Minibinder design against a Mesorhizobium pentapeptide repeat-containing protein

Target sequence: MADEIDLELVRSGAKDLSRTDLRHADLTGRDFSGADFSGAKLDRIRAKDANLSGANLSSASIVGADFFHANLTAAILPSVMVAVKITPT

Starting binder sequence: SPSKPKQGTVKHKGFIIHFIFYKDENGDVPFIIQVSPKEGKKEMSEEERKIAKKIAKKIAKKLKENENKVYRIAFSKKPEKAVAEFIKKILN

A model of the two together, with the target as the first chain:
Amino acid sequence: MADEIDLELVRSGAKDLSRTDLRHADLTGRDFSGADFSGAKLDRIRAKDANLSGANLSSASIVGADFFHANLTAAILPSVMVAVKITPT
Amino acid sequence: SPSKPKQGTVKHKGFIIHFIFYKDENGDVPFIIQVSPKEGKKEMSEEERKIAKKIAKKIAKKLKENENKVYRIAFSKKPEKAVAEFIKKILN
Repeated sequence: MADEIDLELVRSGAKDLSRTDLRHADLTGRDFSGADFSGAKLDRIRAKDANLSGANLSSASIVGADFFHANLTAAILPSVMVAVKITPT
Repeated sequence: SPSKPKQGTVKHKGFIIHFIFYKDENGDVPFIIQVSPKEGKKEMSEEERKIAKKIAKKIAKKLKENENKVYRIAFSKKPEKAVAEFIKKILN
């Protein structure tokens, strides 16, 4: 369950989201470019189509998070996360 | 055409490996792999993070080394189960 105060930070457009509790939050399509999510709890978030370019996700928890079509260009990922694209031809 | 994301988990050596994959607009299959501590444990030690990082990198490497097989199982009848079994074989 996301923290309601932290959800208000997201709704306000804050970019300093370090150590927030946003578990299970629906963040679909939101612009988090350059945002600081360091140490945040992001388990089970829905981040479909979110812009996370340049975002700092270091030390964030992302268990079960949905990053479908999210922009992760130049993002700092937790060291325990990798993304790879399979091109079969 | 893009597909709805599919996801699953594999347990390995006290870690939970979460995977998400889908078919994108170009027909490629992006995978996101994340390694987390066992349920009920909130943080990893520095040593655990090093192990988790090695696990994540190994899976990514093996997925890339086996692109045609991975593509085929990703579109099989039970793709989440097939991918989970493939990851289990990588780690054992």

The target was a pentapeptide repeat-containing protein from an unclassified Mesorhizobium, or possibly one domain of it. The site centred on the target strand from Val80 to Ile86. The third strand of the 92-residue binder paired with it through backbone hydrogen bonds from Val29, Phe31, Ile33 and Val35, while the binder's helices covered target Val80, Val82, Val84 and Ile86. Nearby, the binder also met a target loop bearing Ile62, Phe67 and Phe68.

All structures and outcomes here were computed predictions, and none was confirmed by experiment. Each mutant was built from the best design so far, called the current lead, and compared with it. Swaps were always in the binder, and target residues are marked as such.

The first mutant swapped Val29 to Arg and Ile33 to Phe. The old residues paired with target Ile86 and Val82 respectively. It underperformed the starting design in silico and had no reliable bound pose. Larger side chains may have crowded the paired strands, though neither swap was tested alone.

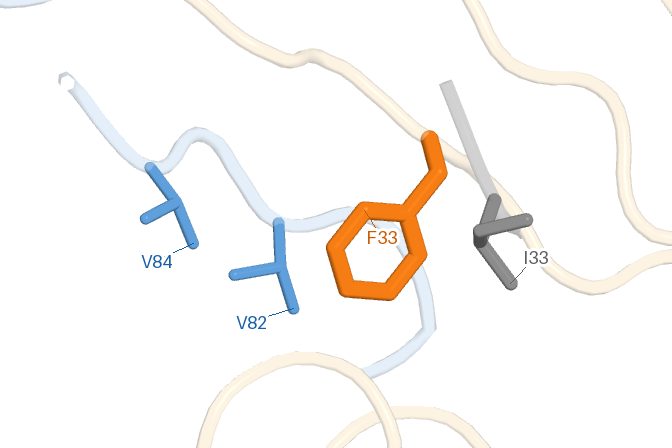
Ile33 to Phe near target Val82 and Val84, with the old side chain gray, the new one orange and target residues blue. Only one of the repeated predictions is pictured each time, with dashes for its possible hydrogen bonds; a bond that most other predictions lack is treated as absent in the text.

Next came Tyr22 to Ile and Leu63 to Arg. Tyr22, on the second strand, lay against target Phe68 and His69 and hydrogen-bonded to the latter's backbone, while Leu63, on the first helix, covered target Val84. In silico, the pair underperformed by a wide margin. The binder could not be placed with confidence, perhaps because a charge suited that nonpolar valine poorly.

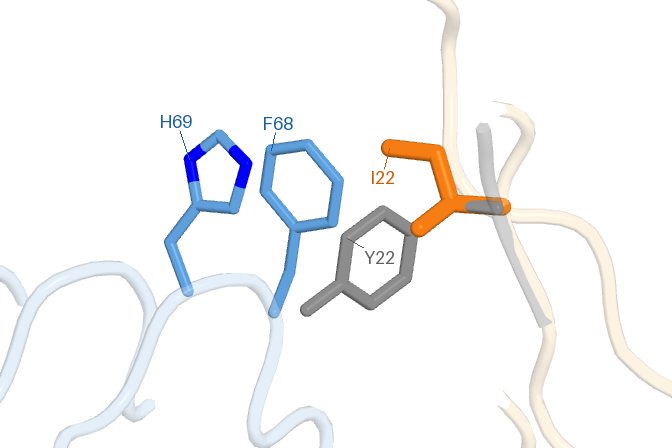
Tyr22 to Ile, overlaid on the earlier design's pose, with target Phe68 and His69.

Gln7 to Thr was combined with Ile32 to Leu. Gln7, on the first strand, grazed target Gly64, and Ile32 rested on target Phe67 and Met81. The mutant roughly matched the starting design and was not kept. Thr7 made no lasting contact, and Leu32 met target Phe68 and Met81, apparently trading one hydrophobic fit for a similar one.

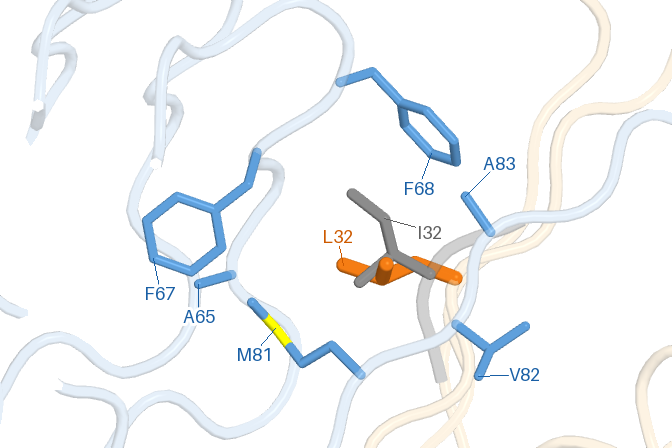
Ile32 to Leu beside target Phe67, Phe68 and Met81.

Another mutant carried Gln7 to Glu, Pro30 to Ile and Gln34 to Asn. Gln7 only brushed target Gly64, as Pro30 did target Val84 and Lys85, while Gln34 touched target Ile62 and bonded to its backbone. This set outperformed the start in silico and became the current lead. Glu7 formed a salt bridge with target Arg44, Ile30 lay against target Phe68 and Lys85, and Asn34 hydrogen-bonded to target Ser79 and touched target Met81. Binder Ile20 and Tyr22 also settled against target Asp66. Charge pairing and fuller packing could both have contributed.

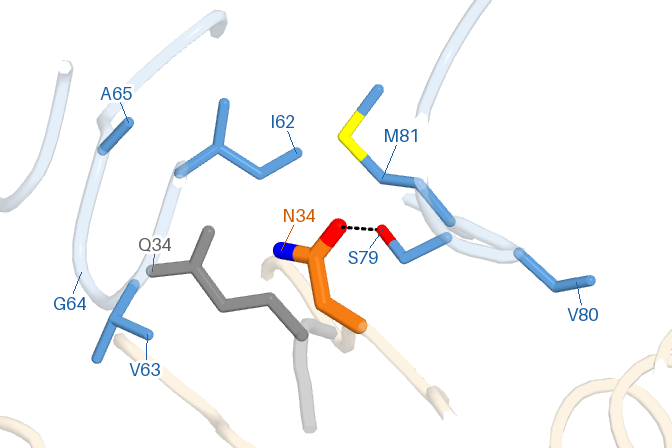
Gln34 to Asn among target Ile62, Ser79 and Met81.

Ile33 to Val, Asn34 to His and Glu43 to Phe followed. Ile33 sat on target Val82, Asn34 met target Ser79 and Met81, and loop residue Glu43 skimmed target Ser59. The result was about level with the current lead, which stayed. Val33 preserved the old contacts, as did His34, which also reached target Ile62, Ala65 and Phe67. That extra contact brought no evident benefit.

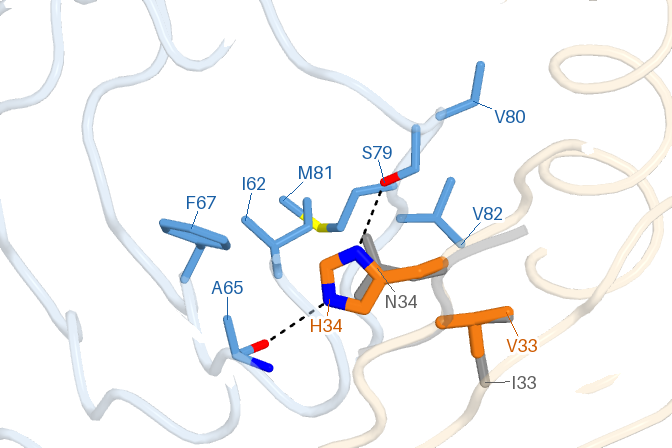
Asn34 to His and Ile33 to Val with target Ile62, Ser79, Met81 and Val82.

Ile32 to Asn was paired with Lys78 to Glu. Ile32 then touched target Phe68, Met81 and Ala83, whereas Lys78 sat in a loop without stable target contact. The mutant strongly outperformed the current lead in silico and replaced it. Asn32 hydrogen-bonded to target Asp66 and the backbone of target Phe67, while Glu78 stayed off the interface. The amide probably satisfied polar groups that a hydrocarbon could not, although the swaps were not separated.

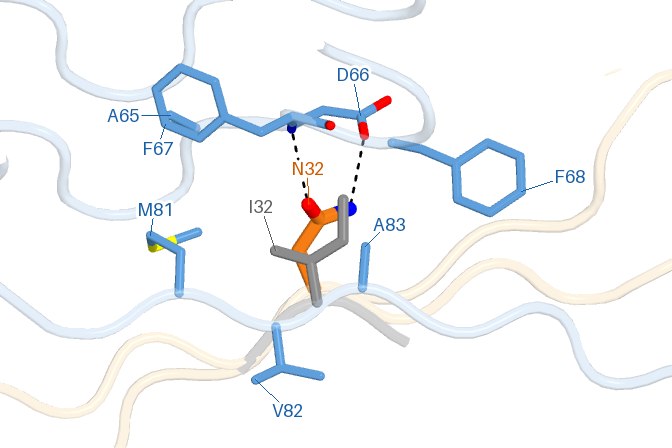
Ile32 to Asn beside target Asp66, Phe67, Phe68 and Met81.

The next swaps were Glu25 to Met and Lys64 to Glu. Loop residue Glu25 had a salt bridge with target Lys48, and Lys64, on the first helix, touched target Val84 and bonded to the backbone of target Lys85. The mutant underperformed heavily in silico. Both polar links disappeared, a plausible cause, since methionine has no charge and glutamate cannot replace lysine as a hydrogen-bond donor.

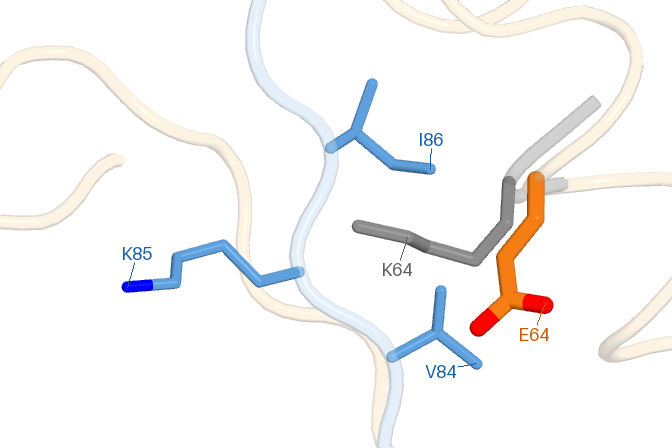
Lys64 to Glu near target Val84, Lys85 and Ile86.

On the first helix, Ala52 to His and Ala60 to Val replaced a residue resting on target Val80 and one lightly touching target Val82 and Val84. This mutant greatly underperformed in silico, and no dependable pose emerged. Small side chains may have been needed for the helix to lie close over the target strand.

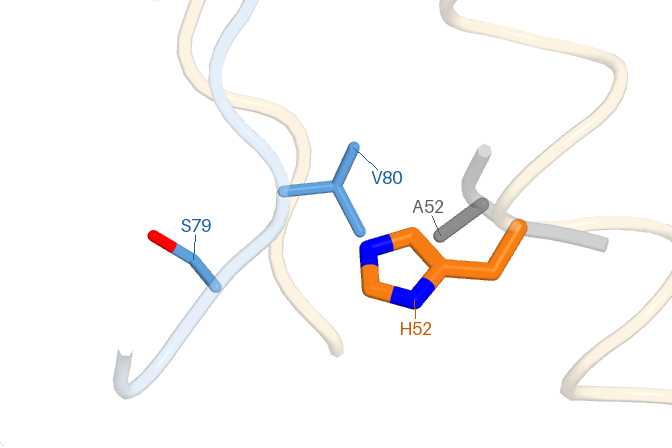
Ala52 to His, overlaid on the earlier design's pose, with target Ser79 and Val80.

Glu25 to Gln, Asp28 to Glu and Val29 to Leu came together. Glu25 paired with target Lys48, Asp28 met target Lys85 and Thr87, and Val29 bonded to the backbone of target Ile86. In silico, the trio underperformed severely. Glu28 gained a salt bridge with target Lys85 and Leu29 leaned on target Ile86, but the bridge to target Lys48 vanished, as did some helix packing on target Val82 and Val84. The losses seem to have outweighed the gains.

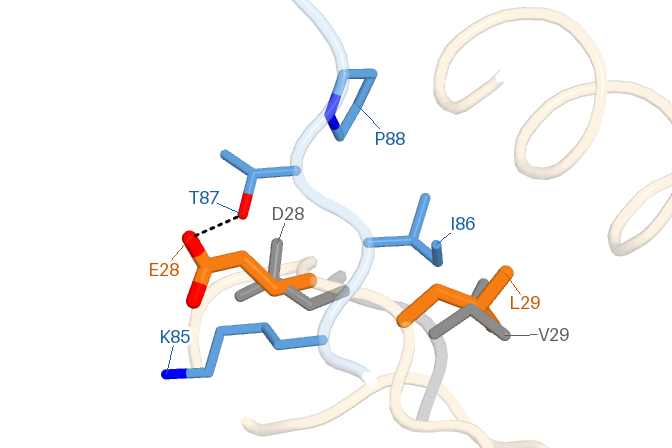
Asp28 to Glu and Val29 to Leu along target Lys85 through Pro88.

Val35 to Ser was tried with Glu67 to Gln. Val35 paired with target Val80, while Glu67, on the second helix, touched target Ile86 and bonded to the backbone of target Thr87. The mutant underperformed markedly in silico and its placement was uncertain. Serine favors strands less than valine does, which may have loosened the pairing.

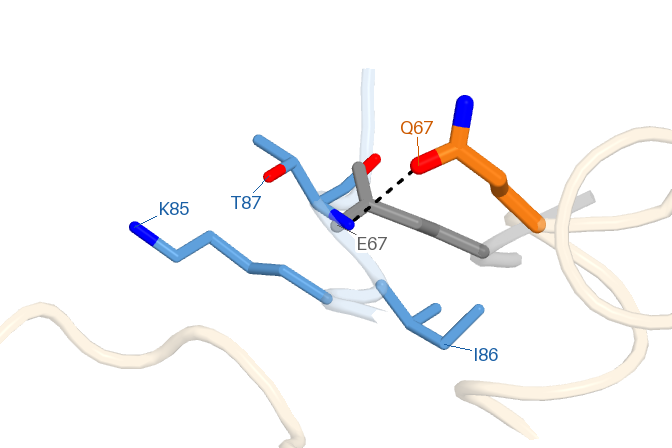
Glu67 to Gln near target Lys85, Ile86 and Thr87.

Ile33 to Leu and Val35 to Ala altered the residues paired with target Val82 and Val80. Together they underperformed the current lead in silico. The backbone bonds survived, but binder Leu63 lost touch with target Val84. Both swaps removed beta-branched side chains, which fork near the backbone and favor strands, so the strand may have become less stable.

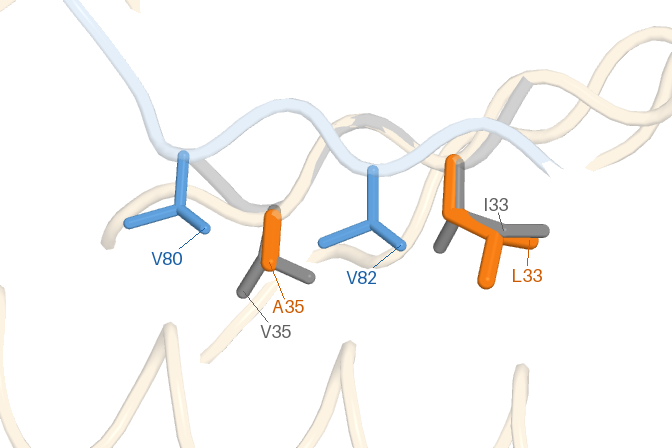
Ile33 to Leu and Val35 to Ala opposite target Val80 and Val82.

Glu7 to Gln and Asp24 to His replaced the salt-bridge partner of target Arg44 and a second-strand residue that grazed target Lys85. The mutant underperformed sharply in silico, with no trustworthy pose. Removing negative charge beside these basic target residues was a possible cause.

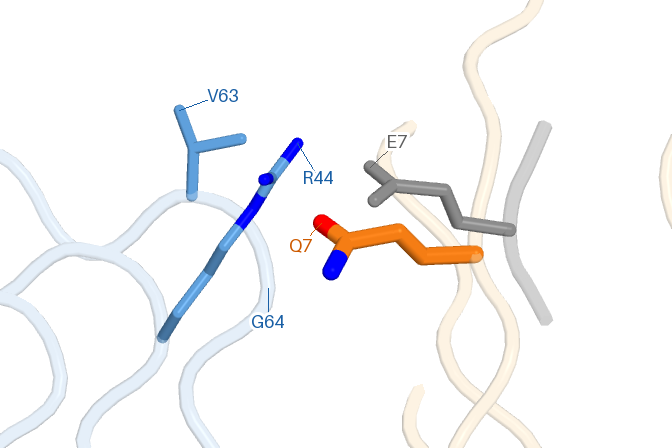
Glu7 to Gln near target Arg44, Val63 and Gly64.

His18 to Phe, Asn32 to Ile and Val70 to Ile formed the next mutant. His18 touched target Val63, Asn32 bonded to target Asp66 and Phe67, and Val70 covered target Ile86. It underperformed by a large margin in silico. Phe18 and Ile70 kept the same partners, while Ile32 returned to target Phe68, Met81 and Ala83. The loss of Asn32's hydrogen bonds was the likeliest explanation.

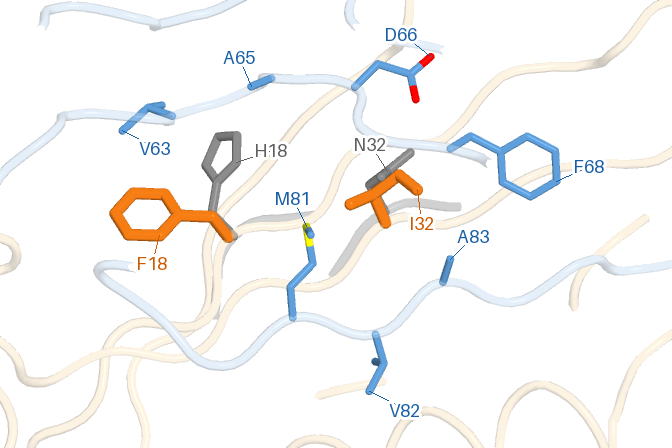
Asn32 to Ile and His18 to Phe with target Val63, Asp66, Phe68 and Met81.

Glu25 to Pro and Asn32 to Leu changed the partners of target Lys48 and of target Asp66 and Phe67. In silico, this mutant greatly underperformed. Pro25 made no stable contact, Leu32 touched target Asp66, Phe67 and Ala83 without hydrogen bonds, and binder Tyr22 lost its bond to target Asp66. This again suggested that the aspartate was best met by polar groups.

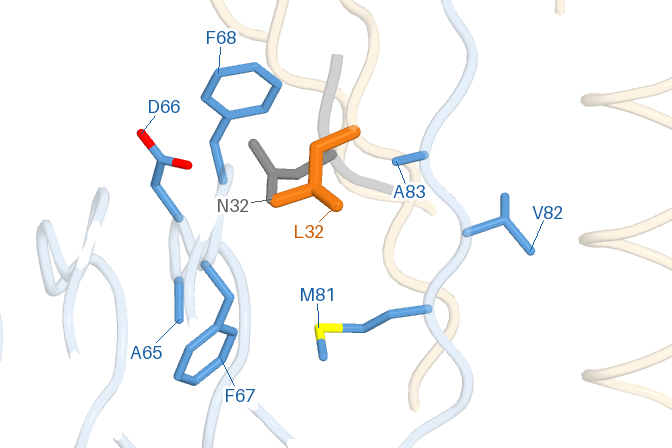
Asn32 to Leu beside target Asp66, Phe67 and Ala83.

Tyr22 to Phe, Asn34 to Gln and Lys64 to Glu replaced residues that hydrogen-bonded to target Asp66, Ser79 and Lys85 respectively. The combination underperformed heavily in silico. All those bonds were lost, along with the one from binder Asn32 to target Asp66. Gln34 still touched target Met81 and Glu64 target Val84, but packing apparently could not compensate.

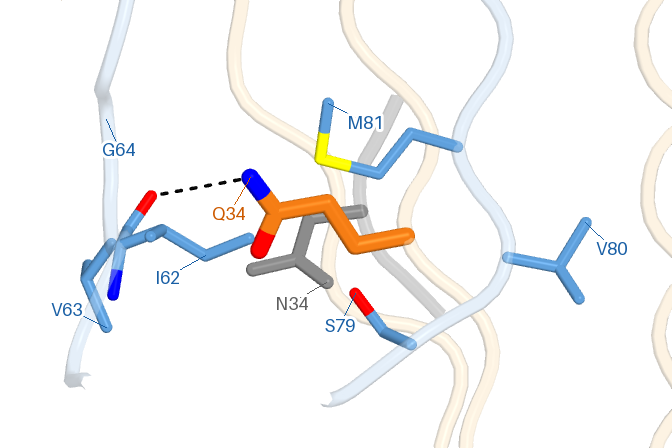
Asn34 to Gln among target Ile62, Ser79 and Met81.

Ser36 to Met was joined by Ile73 to Leu. Ser36, on the third strand, scarcely reached target Ser79, and Ile73, on the second helix, had no lasting target contact. The mutant outperformed the current lead in silico and took its place. Met36 lay against target Ser79, which binder Met44 no longer touched, and Leu73 remained off the interface. The longer side chain may have covered that spot better, though an effect of Leu73 on the fold could not be excluded.

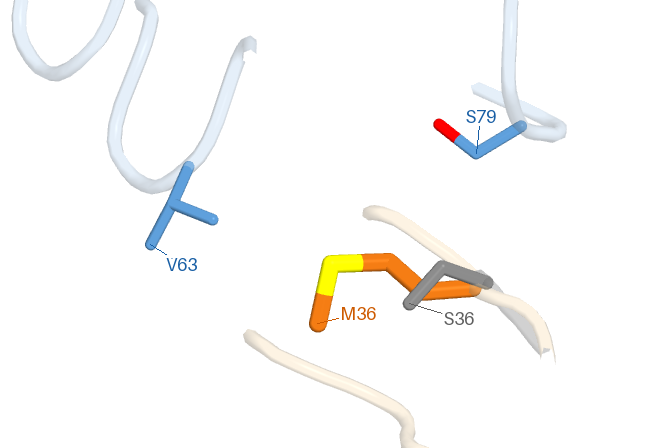
Ser36 to Met near target Val63 and Ser79.

Then came Ile20 to Leu, Phe31 to Trp and Arg49 to His. Ile20 touched target Gly64 and Asp66, Phe31 paired with target Val84 and covered target Ile86, and Arg49 bonded to the backbone of target Leu77. The mutant underperformed severely in silico. Leu20 lost target Asp66, and His49 exchanged its bond for packing on target Val80. Trp31 added packing on target Val84 but may have displaced the helices, since binder Lys64 and Val70 lost theirs on target Val84 and Ile86.

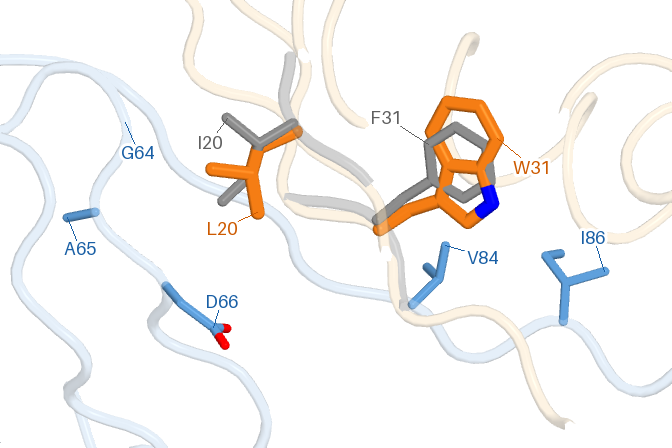
Phe31 to Trp and Ile20 to Leu with target Gly64, Asp66, Val84 and Ile86.

Val29 to Trp, Asn34 to Phe and Glu67 to Asn were made together. Val29 paired with target Ile86, Asn34 met target Ser79 and Met81, and Glu67 met target Ile86 and Thr87. In silico, the set underperformed by a wide margin. No convincing pose was found, so crowding by the rings and loss of hydrogen bonds remained guesses.

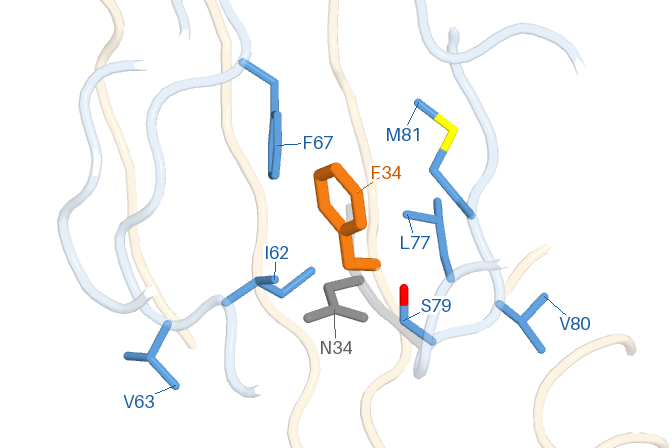
Asn34 to Phe among target Ile62, Phe67, Ser79 and Met81.

Another mutant combined His18 to Phe, Asp28 to Ala and Ile33 to Tyr. His18 touched target Val63, Asp28 touched target Lys85 and bonded to target Thr87, and Ile33 sat on target Val82. It underperformed sharply in silico. Phe18 additionally reached target Gly64, but Ala28 lost target Thr87. Tyr33 kept its partner while binder Ala56 and Ala60 came off target Val82, suggesting that the ring pushed the helix away.

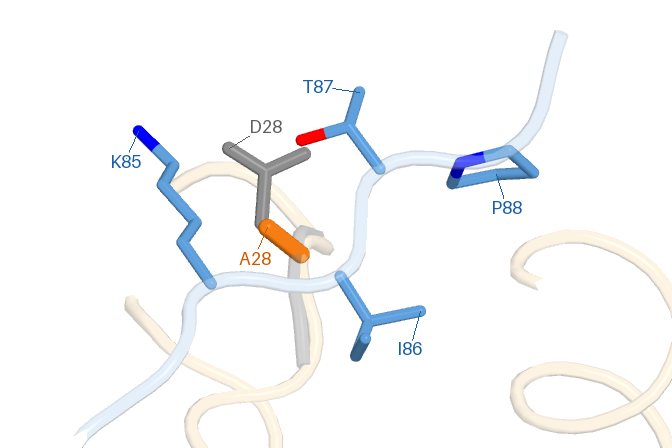
Asp28 to Ala along target Lys85 through Pro88.

The best design overall carried Gln7 to Glu, Pro30 to Ile, Ile32 to Asn, Gln34 to Asn, Ser36 to Met, Ile73 to Leu and Lys78 to Glu. It far outperformed the start in silico, and its interface was predicted with confidence.

Final binder sequence: SPSKPKEGTVKHKGFIIHFIFYKDENGDVIFNINVMPKEGKKEMSEEERKIAKKIAKKIAKKLKENENKVYRLAFSKEPEKAVAEFIKKILN

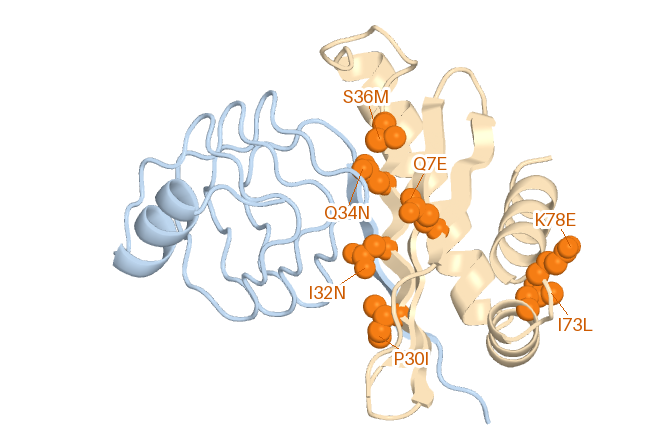
The final complex, with the target pale blue, the binder pale orange and side chains that differ from the start as orange spheres.

The predictions favored a binder that paired Val29, Phe31, Ile33 and Val35 with the target strand and covered its nonpolar side chains with helices. Beta-branched Ile or Val suited binder position 33. The helical cover used small residues at 52, 56 and 60 and larger hydrophobic ones at 63 and 70.

Around that core, they favored well-placed polar groups: Asn32 and Tyr22 at target Asp66, Glu7 at target Arg44, Asn or His at 34 for target Ser79, and hydrogen bonds from Asp28, Arg49, Lys64 and Glu67. Ile30 and Met36 supplied further packing. Every mutant that replaced Glu25 fared much worse, although its bridge to target Lys48 was not among the final design's contacts.

The predictions disfavored added bulk between the binder's strand and helices, hydrophobic residues at 32, and the removal of salt bridges or hydrogen bonds to the target loop around Asp66, even when new packing appeared. Because swaps always came in groups, each preference for a single position remained an inference.